Editing a nanobody against a bacterial DUF1428 protein

The target is a bacterial DUF1428 domain-containing protein, or possibly one domain of it: MPYFDFYLVPVPIENKTAYEELAYISAQVLREYGAVRVVQCWLDPIGSGASTYHASEVRLDAGQYPTFLQVAGAREGETAVLSFVEWPDKAIRDAGMTKVTDDPRMQFQNWHPASTVAASLPAVSPPC

The starting binder is a nanobody (VHH) of 112 residues: EVQLVESGGGLVQAGGSLRLSCVASGITDPILSMAWYRQPPGNERDWVATILGDIEKYADSVKGRFTVSRDNAKNTLYLQMNSLEPEDTATYYCWDIRRDIWGQGTLVTVSS

A model of the two together, with the target as the first chain:
């Protein structure tokens, strides 16, 4: 059963280039230790309107939906990254992450500590 | 073949300055993710500075004295070291983080 880790990370806009480098290195290390897929997306700050997502009869008024910036805890001058890491299963994920967290390439010393823990635990279970 | 070559080391008196260079060869992409480490005699490698894109980070022991910079046209990373102290004596290494490649090092000796 595939196992997914999800992250929602506020990033100061002036740090985007540095975060892209961190993201590149992180993805490389994750794949070396068994991740199947790593996807990292900058938030589109304008985004699409609610009319493109929500059924018209249940759509709330504009501004009643939380933004991804609000959910990420982003401050003024920050944007956000949504990322996910796909693993073949939880056992492979747990063994791989032990190695990832010990890898010298992942030791971003004195680096921006803004990542909010968002280790989402739900393995994607089919039925709902 | 990607290679990193450090240079600019030598003997300097305390309070002096040196600029180290790390030239990357055999690459087609910019050197965006680089670090400096140092190994004092008989000790393990210690982190000195990192440059990731436009962001620079420094170890507390070198803040205000050392400056990392990059010249992408020359594929060269620099470490400007000012106000050198005897405790800065070490072999200095550059590290290309993406490629996980280290240079051979350049020795800096700071005398009293």
């Amino acid at each position: 059963m595939p196992y997914f880790d999800f992250y929602l990370v506020p990033v100061p806009i002036e740090n985007k280039t540095a975060y892209e480098e961190l993201a590149y290195i992180s993805a490389q290390v994750l794949r070396e230790y068994g991740a199947v897929r790593v996807v990292q997306c900058w938030l589109d700050p304008i985004g699409s309107g609610a009319s493109t997502y929500h059924a018209s009869e249940v759509r709330l008024d504009a501004g009643q939906y939380p933004t991804f910036l609000q959910v990420a805890g982003a401050r003024e001058g920050e944007t956000a990254v949504l990322s996910f890491v796909e693993w073949p299963d939880k056992a492979i994920r747990d063994a791989g992450m032990t190695k990832v967290t010990d890898d010298p390439r992942m030791q971003f010393q004195n680096w921006h500590p803004a990542s909010t823990v968002a280790a989402s635990l739900p393995a994607v279970s089919p039925p709902c | 073949e990607v290679q990193l070559v450090e240079s600019g080391g030598g003997l300097v008196q305390a309070g002096g300055s040196l600029r180290l260079s790390c030239v990357a060869s055999g690459i087609t992409d910019p050197i965006l993710s680089m670090a400096w480490y140092r190994q004092p005699p008989g000790n393990e490698r210690d982190w000195v500075a990192t440059i990731l894109g436009d962001i620079e980070k420094y170890a507390d022991s070198v803040k205000g004295r050392f400056t990392v910079s990059r010249d992408n046209a020359k594929n060269t990373l620099y470490l400007q070291m000012n106000s050198l102290e005897p405790e800065d004596t070490a072999t200095y290494y550059c590290w290309d983080i993406r490629r996980d490649i280290w240079g051979q090092g350049t020795l800096v000796t700071v005398s009293s």

The site is largely helical. It takes in a stretch of target helix from T17 to Q28, with the acidic E21 near its middle, and a second helical patch at P104 and R105. Loops add N15 and the run from N110 to P113. The nanobody meets this surface with its three CDR loops and the framework residue W47. Numbering is sequential along each chain and follows no antibody scheme.

Every structure and binding outcome here is computed, and none has been measured. Each variant is made from the working design, the best so far, and compared with it.

The first edit is R98W, in the binder's CDR3. R98 forms a salt bridge with target E21, lies against Y24 and I25, and hydrogen-bonds to Q28 through its backbone. The edit is predicted to weaken binding, and the variant cannot be placed reliably on the target. Tryptophan offers plenty of hydrophobic surface but no positive charge, so the loss of the pairing with E21 is a likely cause.

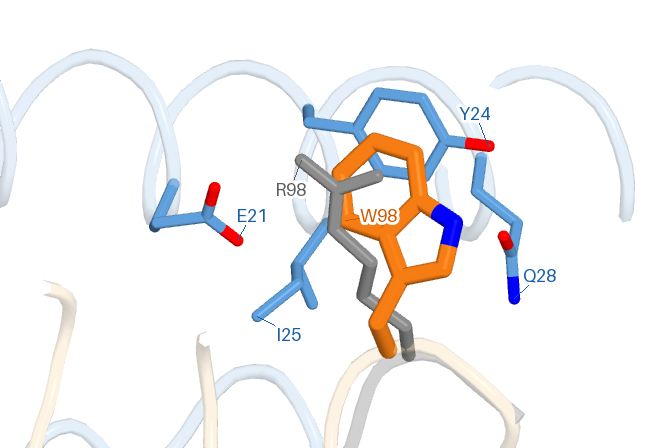
R98W laid onto the earlier design's pose, with the old side chain in gray, the new one in orange, and target residues E21, Y24, I25 and Q28 in blue. These views use one predicted model apiece and draw its polar contacts as dashes; some don't hold up in repeat predictions, and the text doesn't count them.

I55T changes a CDR2 residue that rests against target N15, A18 and W111. This variant is a poorer predicted binder, with no dependable docking position. Threonine keeps the branched shape of isoleucine but is shorter and more polar, which probably suits the nonpolar surface of A18 and W111 less well.

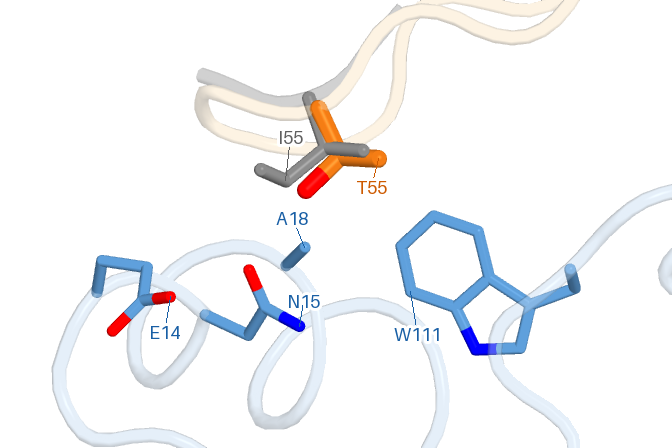
I55T laid onto the earlier design's pose, near target E14, N15, A18 and W111.

R98N replaces the arginine that pairs with target E21 and lies along Y24 and I25. Predicted binding weakens, and the placement of the nanobody becomes uncertain. Asparagine can hydrogen-bond, but it is short and neutral, so polarity alone seems unable to stand in for arginine's reach and charge.

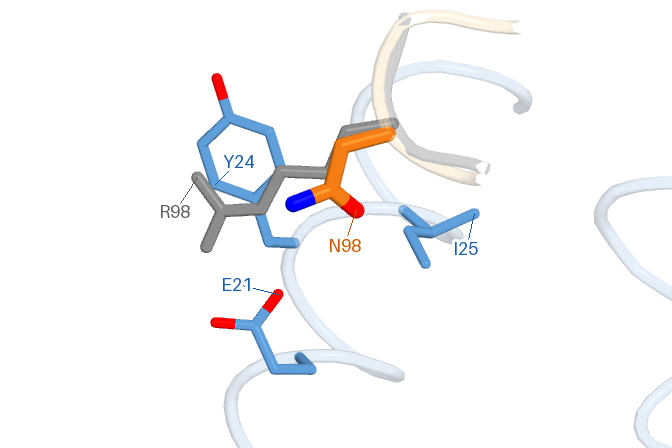
R98N laid onto the earlier design's pose, with target E21, Y24 and I25.

In CDR1, S33N alters a serine that hydrogen-bonds to target E21. The edit is predicted to weaken binding, and no trustworthy complex emerges. Asparagine could in principle donate a similar bond, but its larger amide may not fit the space or present the donor at the same angle.

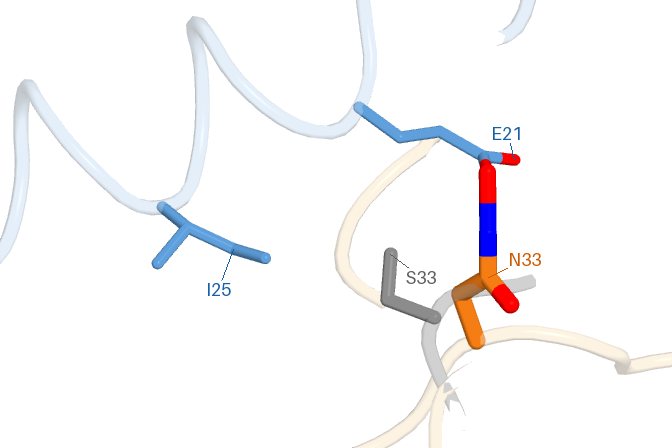
S33N beside target E21 and I25.

I55L swaps the isoleucine touching target N15, A18 and W111 for its isomer. The result is a better predicted binder. L55 keeps A18 and W111 and lets go of N15, while the binder's nearby L52 gains a contact with target F108. Leucine is similarly hydrophobic but branches farther from the backbone, which may let CDR2 settle more comfortably. I55L enters the working design.

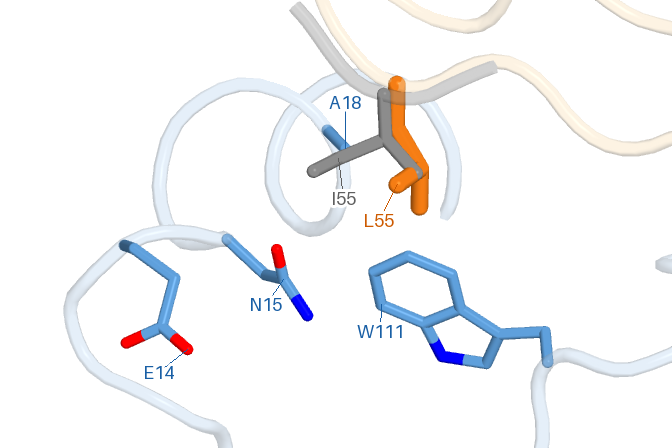
I55L among target E14, N15, A18 and W111.

K57Q edits a CDR2 lysine that, in the working design, leans on target W111. Predicted binding is essentially unchanged. Q57 gives up that contact and hydrogen-bonds to the backbone of target Q109. The two interactions may roughly offset each other, and the positive charge appears dispensable here. The working design keeps K57.

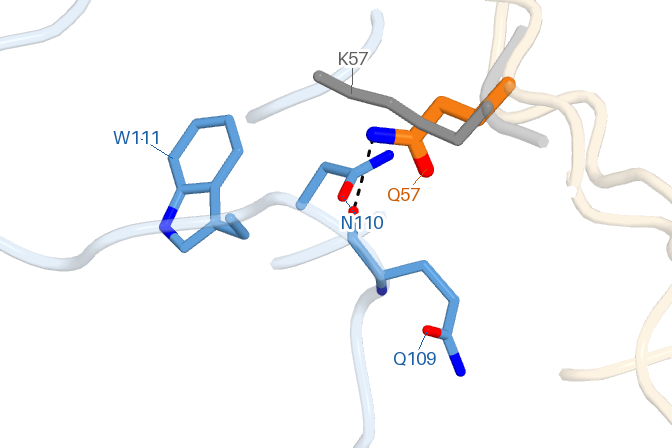
K57Q near target Q109, N110 and W111.

G53I adds a side chain at a CDR2 glycine that only grazes target T17 and E21. It is predicted to weaken binding, and the variant finds no convincing position on the target. A branched side chain may crowd the helix, or the loop may need a backbone shape that glycine adopts more easily.

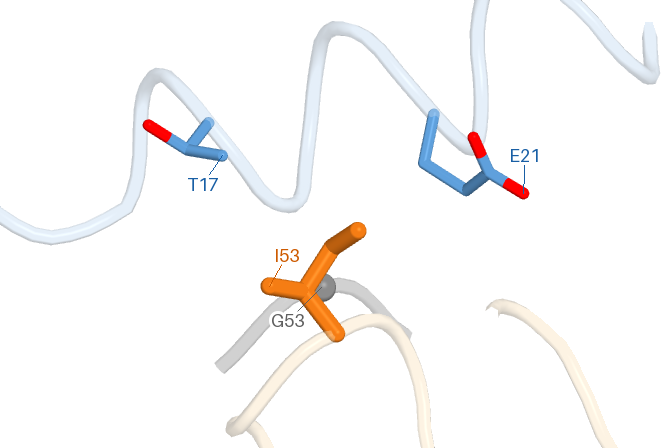
G53I next to target T17 and E21.

K57Y puts an aromatic ring in place of the lysine lying against target W111. The variant is a poorer predicted binder. Y57 still touches W111, and the binder's L55 picks up target N15, so the contacts do not explain the decline. Possibly this position accommodates a flexible chain, such as lysine or glutamine, more easily than a rigid ring.

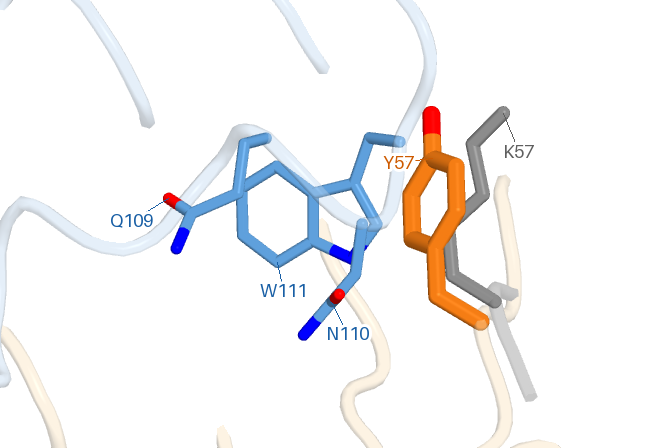
K57Y with target Q109, N110 and W111.

In CDR3, I97H replaces an isoleucine that sits against target I25 and R105. This edit is predicted to strengthen binding. H97 keeps both contacts, reaches target F108, and hydrogen-bonds to the backbone of R105. Elsewhere, the binder's S33 goes from hydrogen-bonding with E21 to simply touching it, W47 gains N110, L52 loses F108 and W95 loses P104. Histidine's likely advantage is a compact ring that can both fill nonpolar space and satisfy a backbone polar group. I97H joins I55L in the working design.

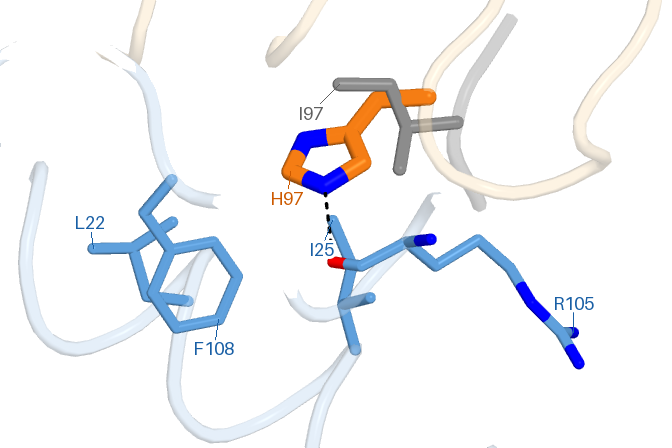
I97H among target L22, I25, R105 and F108.

H97Y exchanges that histidine, with its contacts to target I25, R105 and F108 and its bond to the R105 backbone, for a larger ring. Predicted binding weakens. Y97 touches the same residues but lacks the hydrogen bond. The binder's S33 regains its bond to E21, and L52 and W95 recover F108 and P104, yet these do not compensate. Since isoleucine and tyrosine both miss the backbone bond, it is plausibly what sets histidine apart.

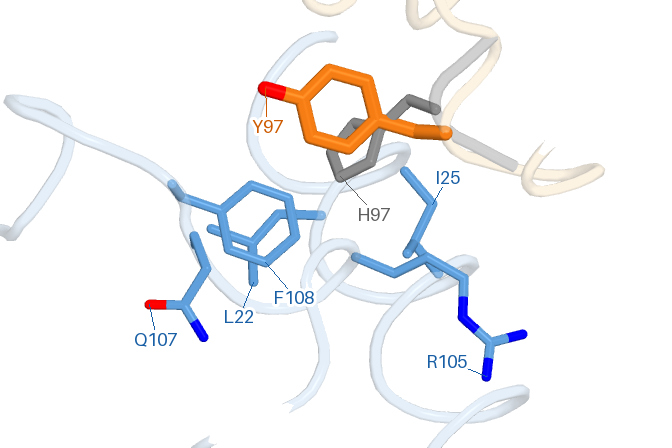
H97Y with target L22, I25, R105, Q107 and F108.

R98H tries histidine at the neighboring position, where arginine still bridges to target E21 and contacts Y24, I25 and Q28. The variant is a much poorer predicted binder and has no reliable placement. Histidine is shorter than arginine and mostly uncharged at neutral pH, so it is unlikely to sustain the salt bridge.

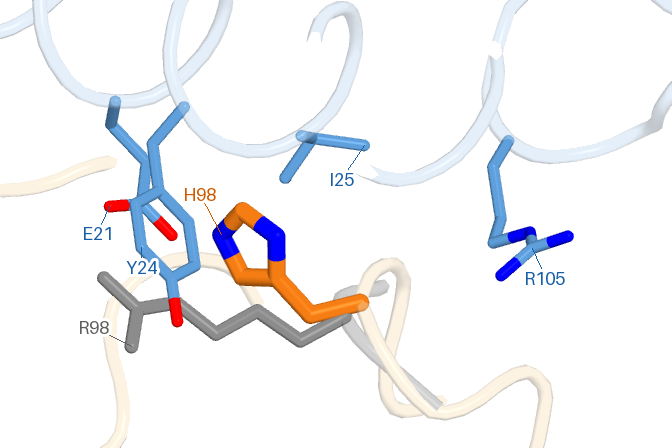
R98H laid onto the earlier design's pose, near target E21, Y24, I25 and R105.

R98W comes up again, now alongside L55 and H97, replacing the same arginine at target E21, Y24, I25 and Q28. It is predicted to weaken binding greatly, and the docking is again unresolved. The gains at positions 55 and 97 apparently do not free the interface from its reliance on this arginine.

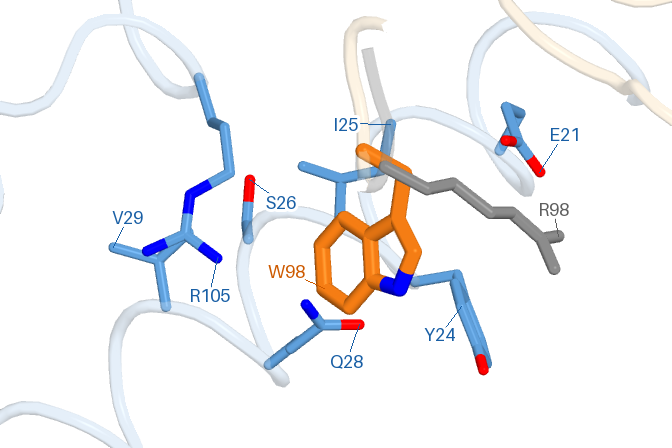
R98W laid onto the earlier design's pose, with target E21, Y24, I25, S26, Q28, V29 and R105.

S33P changes the CDR1 serine, which now touches target E21 without a hydrogen bond. Predicted binding weakens sharply, and the model settles on no credible arrangement of the two proteins. Proline removes both the hydroxyl and the backbone NH and restricts the chain, any of which could disturb the binder where it faces E21.

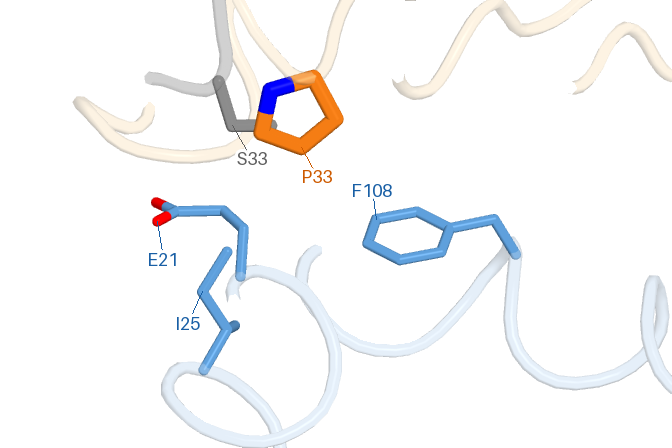
S33P near target E21, I25 and F108.

L55P replaces the CDR2 leucine resting on target A18 and W111. This is a far poorer predicted binder. P55 holds no consistent contact with the target. Its ring folds back onto the backbone, so it probably lacks leucine's reach and may also bend the loop. Together with threonine, it suggests that this position needs a longer nonpolar side chain.

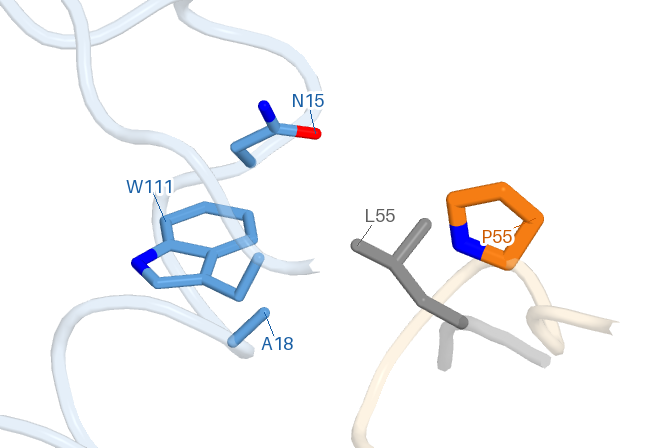
L55P beside target N15, A18 and W111.

L32Y enlarges a CDR1 leucine that lies against target E21. The edit is predicted to weaken binding. Y32 keeps E21, touches T17 and hydrogen-bonds to the T17 backbone, while the binder's W95 gains P104 and R98 sits closer against E21. These added contacts do not account for the result, though the bulky ring may carry a cost in fit that they do not reveal.

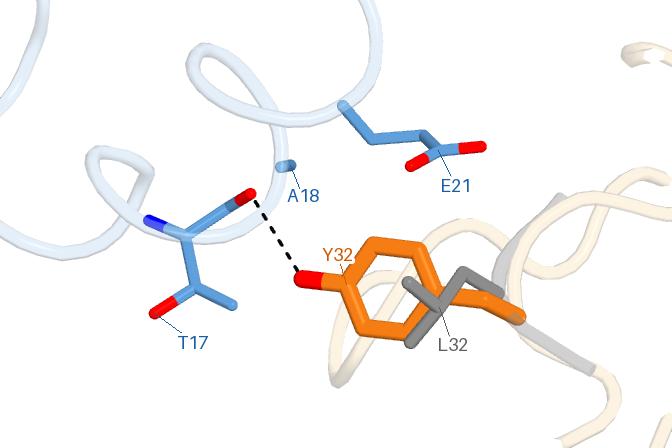
L32Y with target T17, A18 and E21.

W95F shrinks the CDR3 tryptophan that lies against target R105. The variant is a much poorer predicted binder. F95 touches both P104 and R105, and the binder's L52 and W102 gain F108 and P104, respectively. However, H97 loses its bond to the R105 backbone, W47 loses N110, and the binder's D100 comes close to the like-charged target D103. The larger ring may hold CDR3 in a position that preserves the H97 bond and keeps the two acids apart.

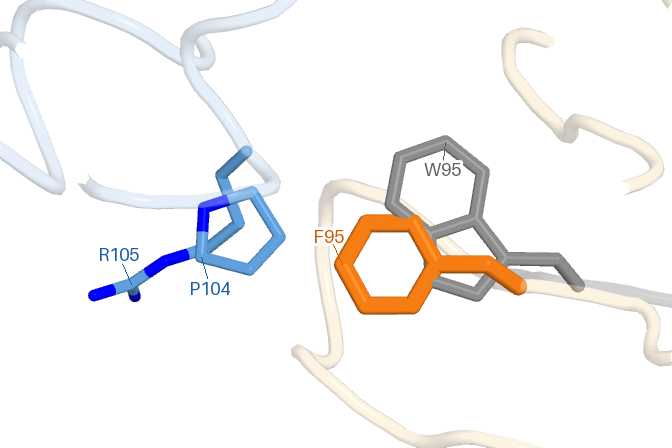
W95F against target P104 and R105.

R98L puts a purely aliphatic side chain where arginine pairs with target E21 and runs along Y24 and I25. Predicted binding weakens greatly, leaving the complex poorly defined. Leucine might mimic the nonpolar stem of arginine, but not its charged tip. Tryptophan, asparagine, histidine and leucine differ widely in size and polarity, and their shared lack of a long, positively charged side chain is the simplest explanation.

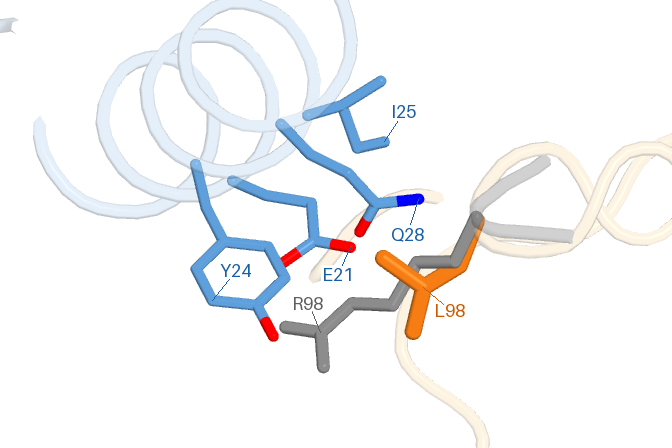
R98L laid onto the earlier design's pose, with target E21, Y24, I25 and Q28.

L32Q makes the CDR1 leucine beside target E21 polar. The edit is predicted to strengthen binding. Q32 still touches E21, with no new hydrogen bond evident, and the contact changes lie elsewhere. The binder's W47 moves from target Q109 to W111, L52 from L22 to P113, and L55 from W111 to P113. A slim, flexible amide may suit the edge of a charged glutamate better than leucine or tyrosine, but the contacts leave the cause open. L32Q is carried into the working design.

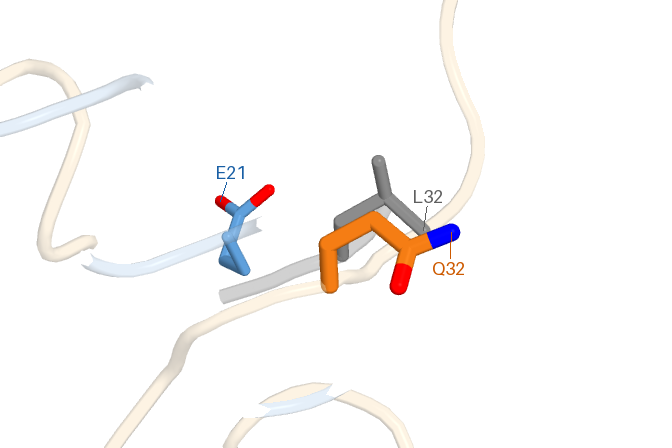
L32Q next to target E21.

S33A removes the hydroxyl from the serine touching target E21. The variant is a far poorer predicted binder. A33 still touches E21, but the binder's W47 and T50 lose W111 and L52 loses P113, while W47 regains Q109, L55 regains W111 and H97 picks up F108. Since this serine was not hydrogen-bonded to E21 in the working design, a broken bond to the target does not explain the drop. With asparagine and proline also disfavored, a small hydroxyl-bearing side chain may help keep the binder's face in shape.

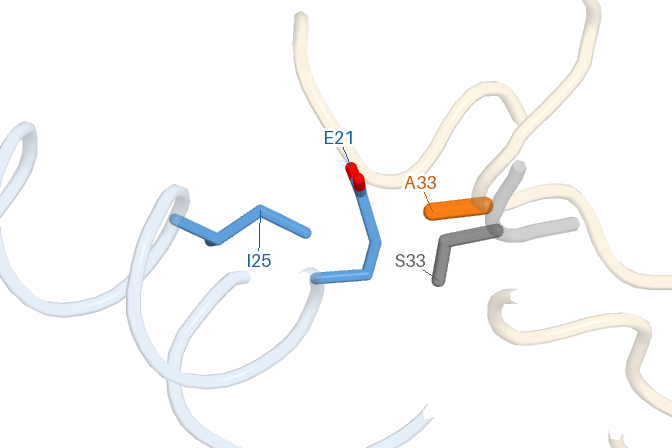
S33A near target E21 and I25.

The best design overall carries L32Q+I55L+I97H. It is a far better predicted binder than the starting nanobody, although its modelled interface is only moderately certain. Its sequence is: EVQLVESGGGLVQAGGSLRLSCVASGITDPIQSMAWYRQPPGNERDWVATILGDLEKYADSVKGRFTVSRDNAKNTLYLQMNSLEPEDTATYYCWDHRRDIWGQGTLVTVSS

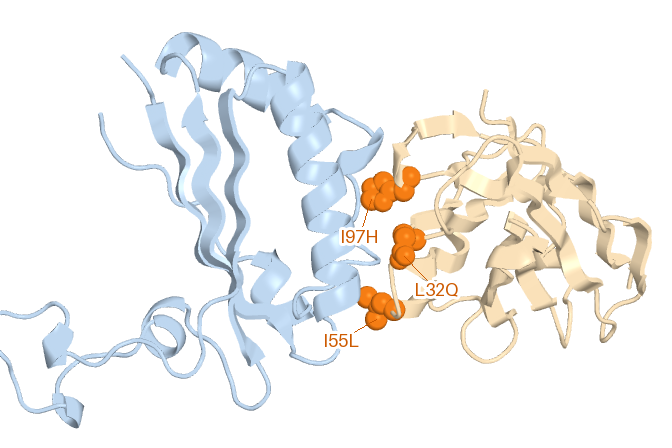
The whole final complex, with the target in pale blue, the binder in pale orange, and the side chains changed by L32Q+I55L+I97H as orange spheres.

The predictions favor a binder organized around target E21. Arginine at binder position 98 supplies the salt bridge and lies along Y24 and I25, and every replacement tried leaves the complex uncertain. Beside the same glutamate, the preferred residues are serine at 33 and glutamine at 32, with glycine kept at 53.

At target P104 and R105, the predictions favor the full tryptophan ring at binder position 95 and a histidine at 97 that can contact I25 while bonding to the R105 backbone. Toward target A18 and P113, they favor leucine at 55, next to the unedited L52. Target W111 is surrounded by the binder's W47, T50, K57, W95 and H97, and position 57 accepts lysine or glutamine about equally.

The changes to avoid, on these predictions, are removing the charge at 98, proline at 33 or 55, alanine or asparagine at 33, threonine at 55, isoleucine at 53, phenylalanine at 95, and tyrosine at 32, 57 or 97. Extra bulk and extra contacts are poor guides on this surface, where predicted binding improves with side chains of similar size and better-matched shape or polarity.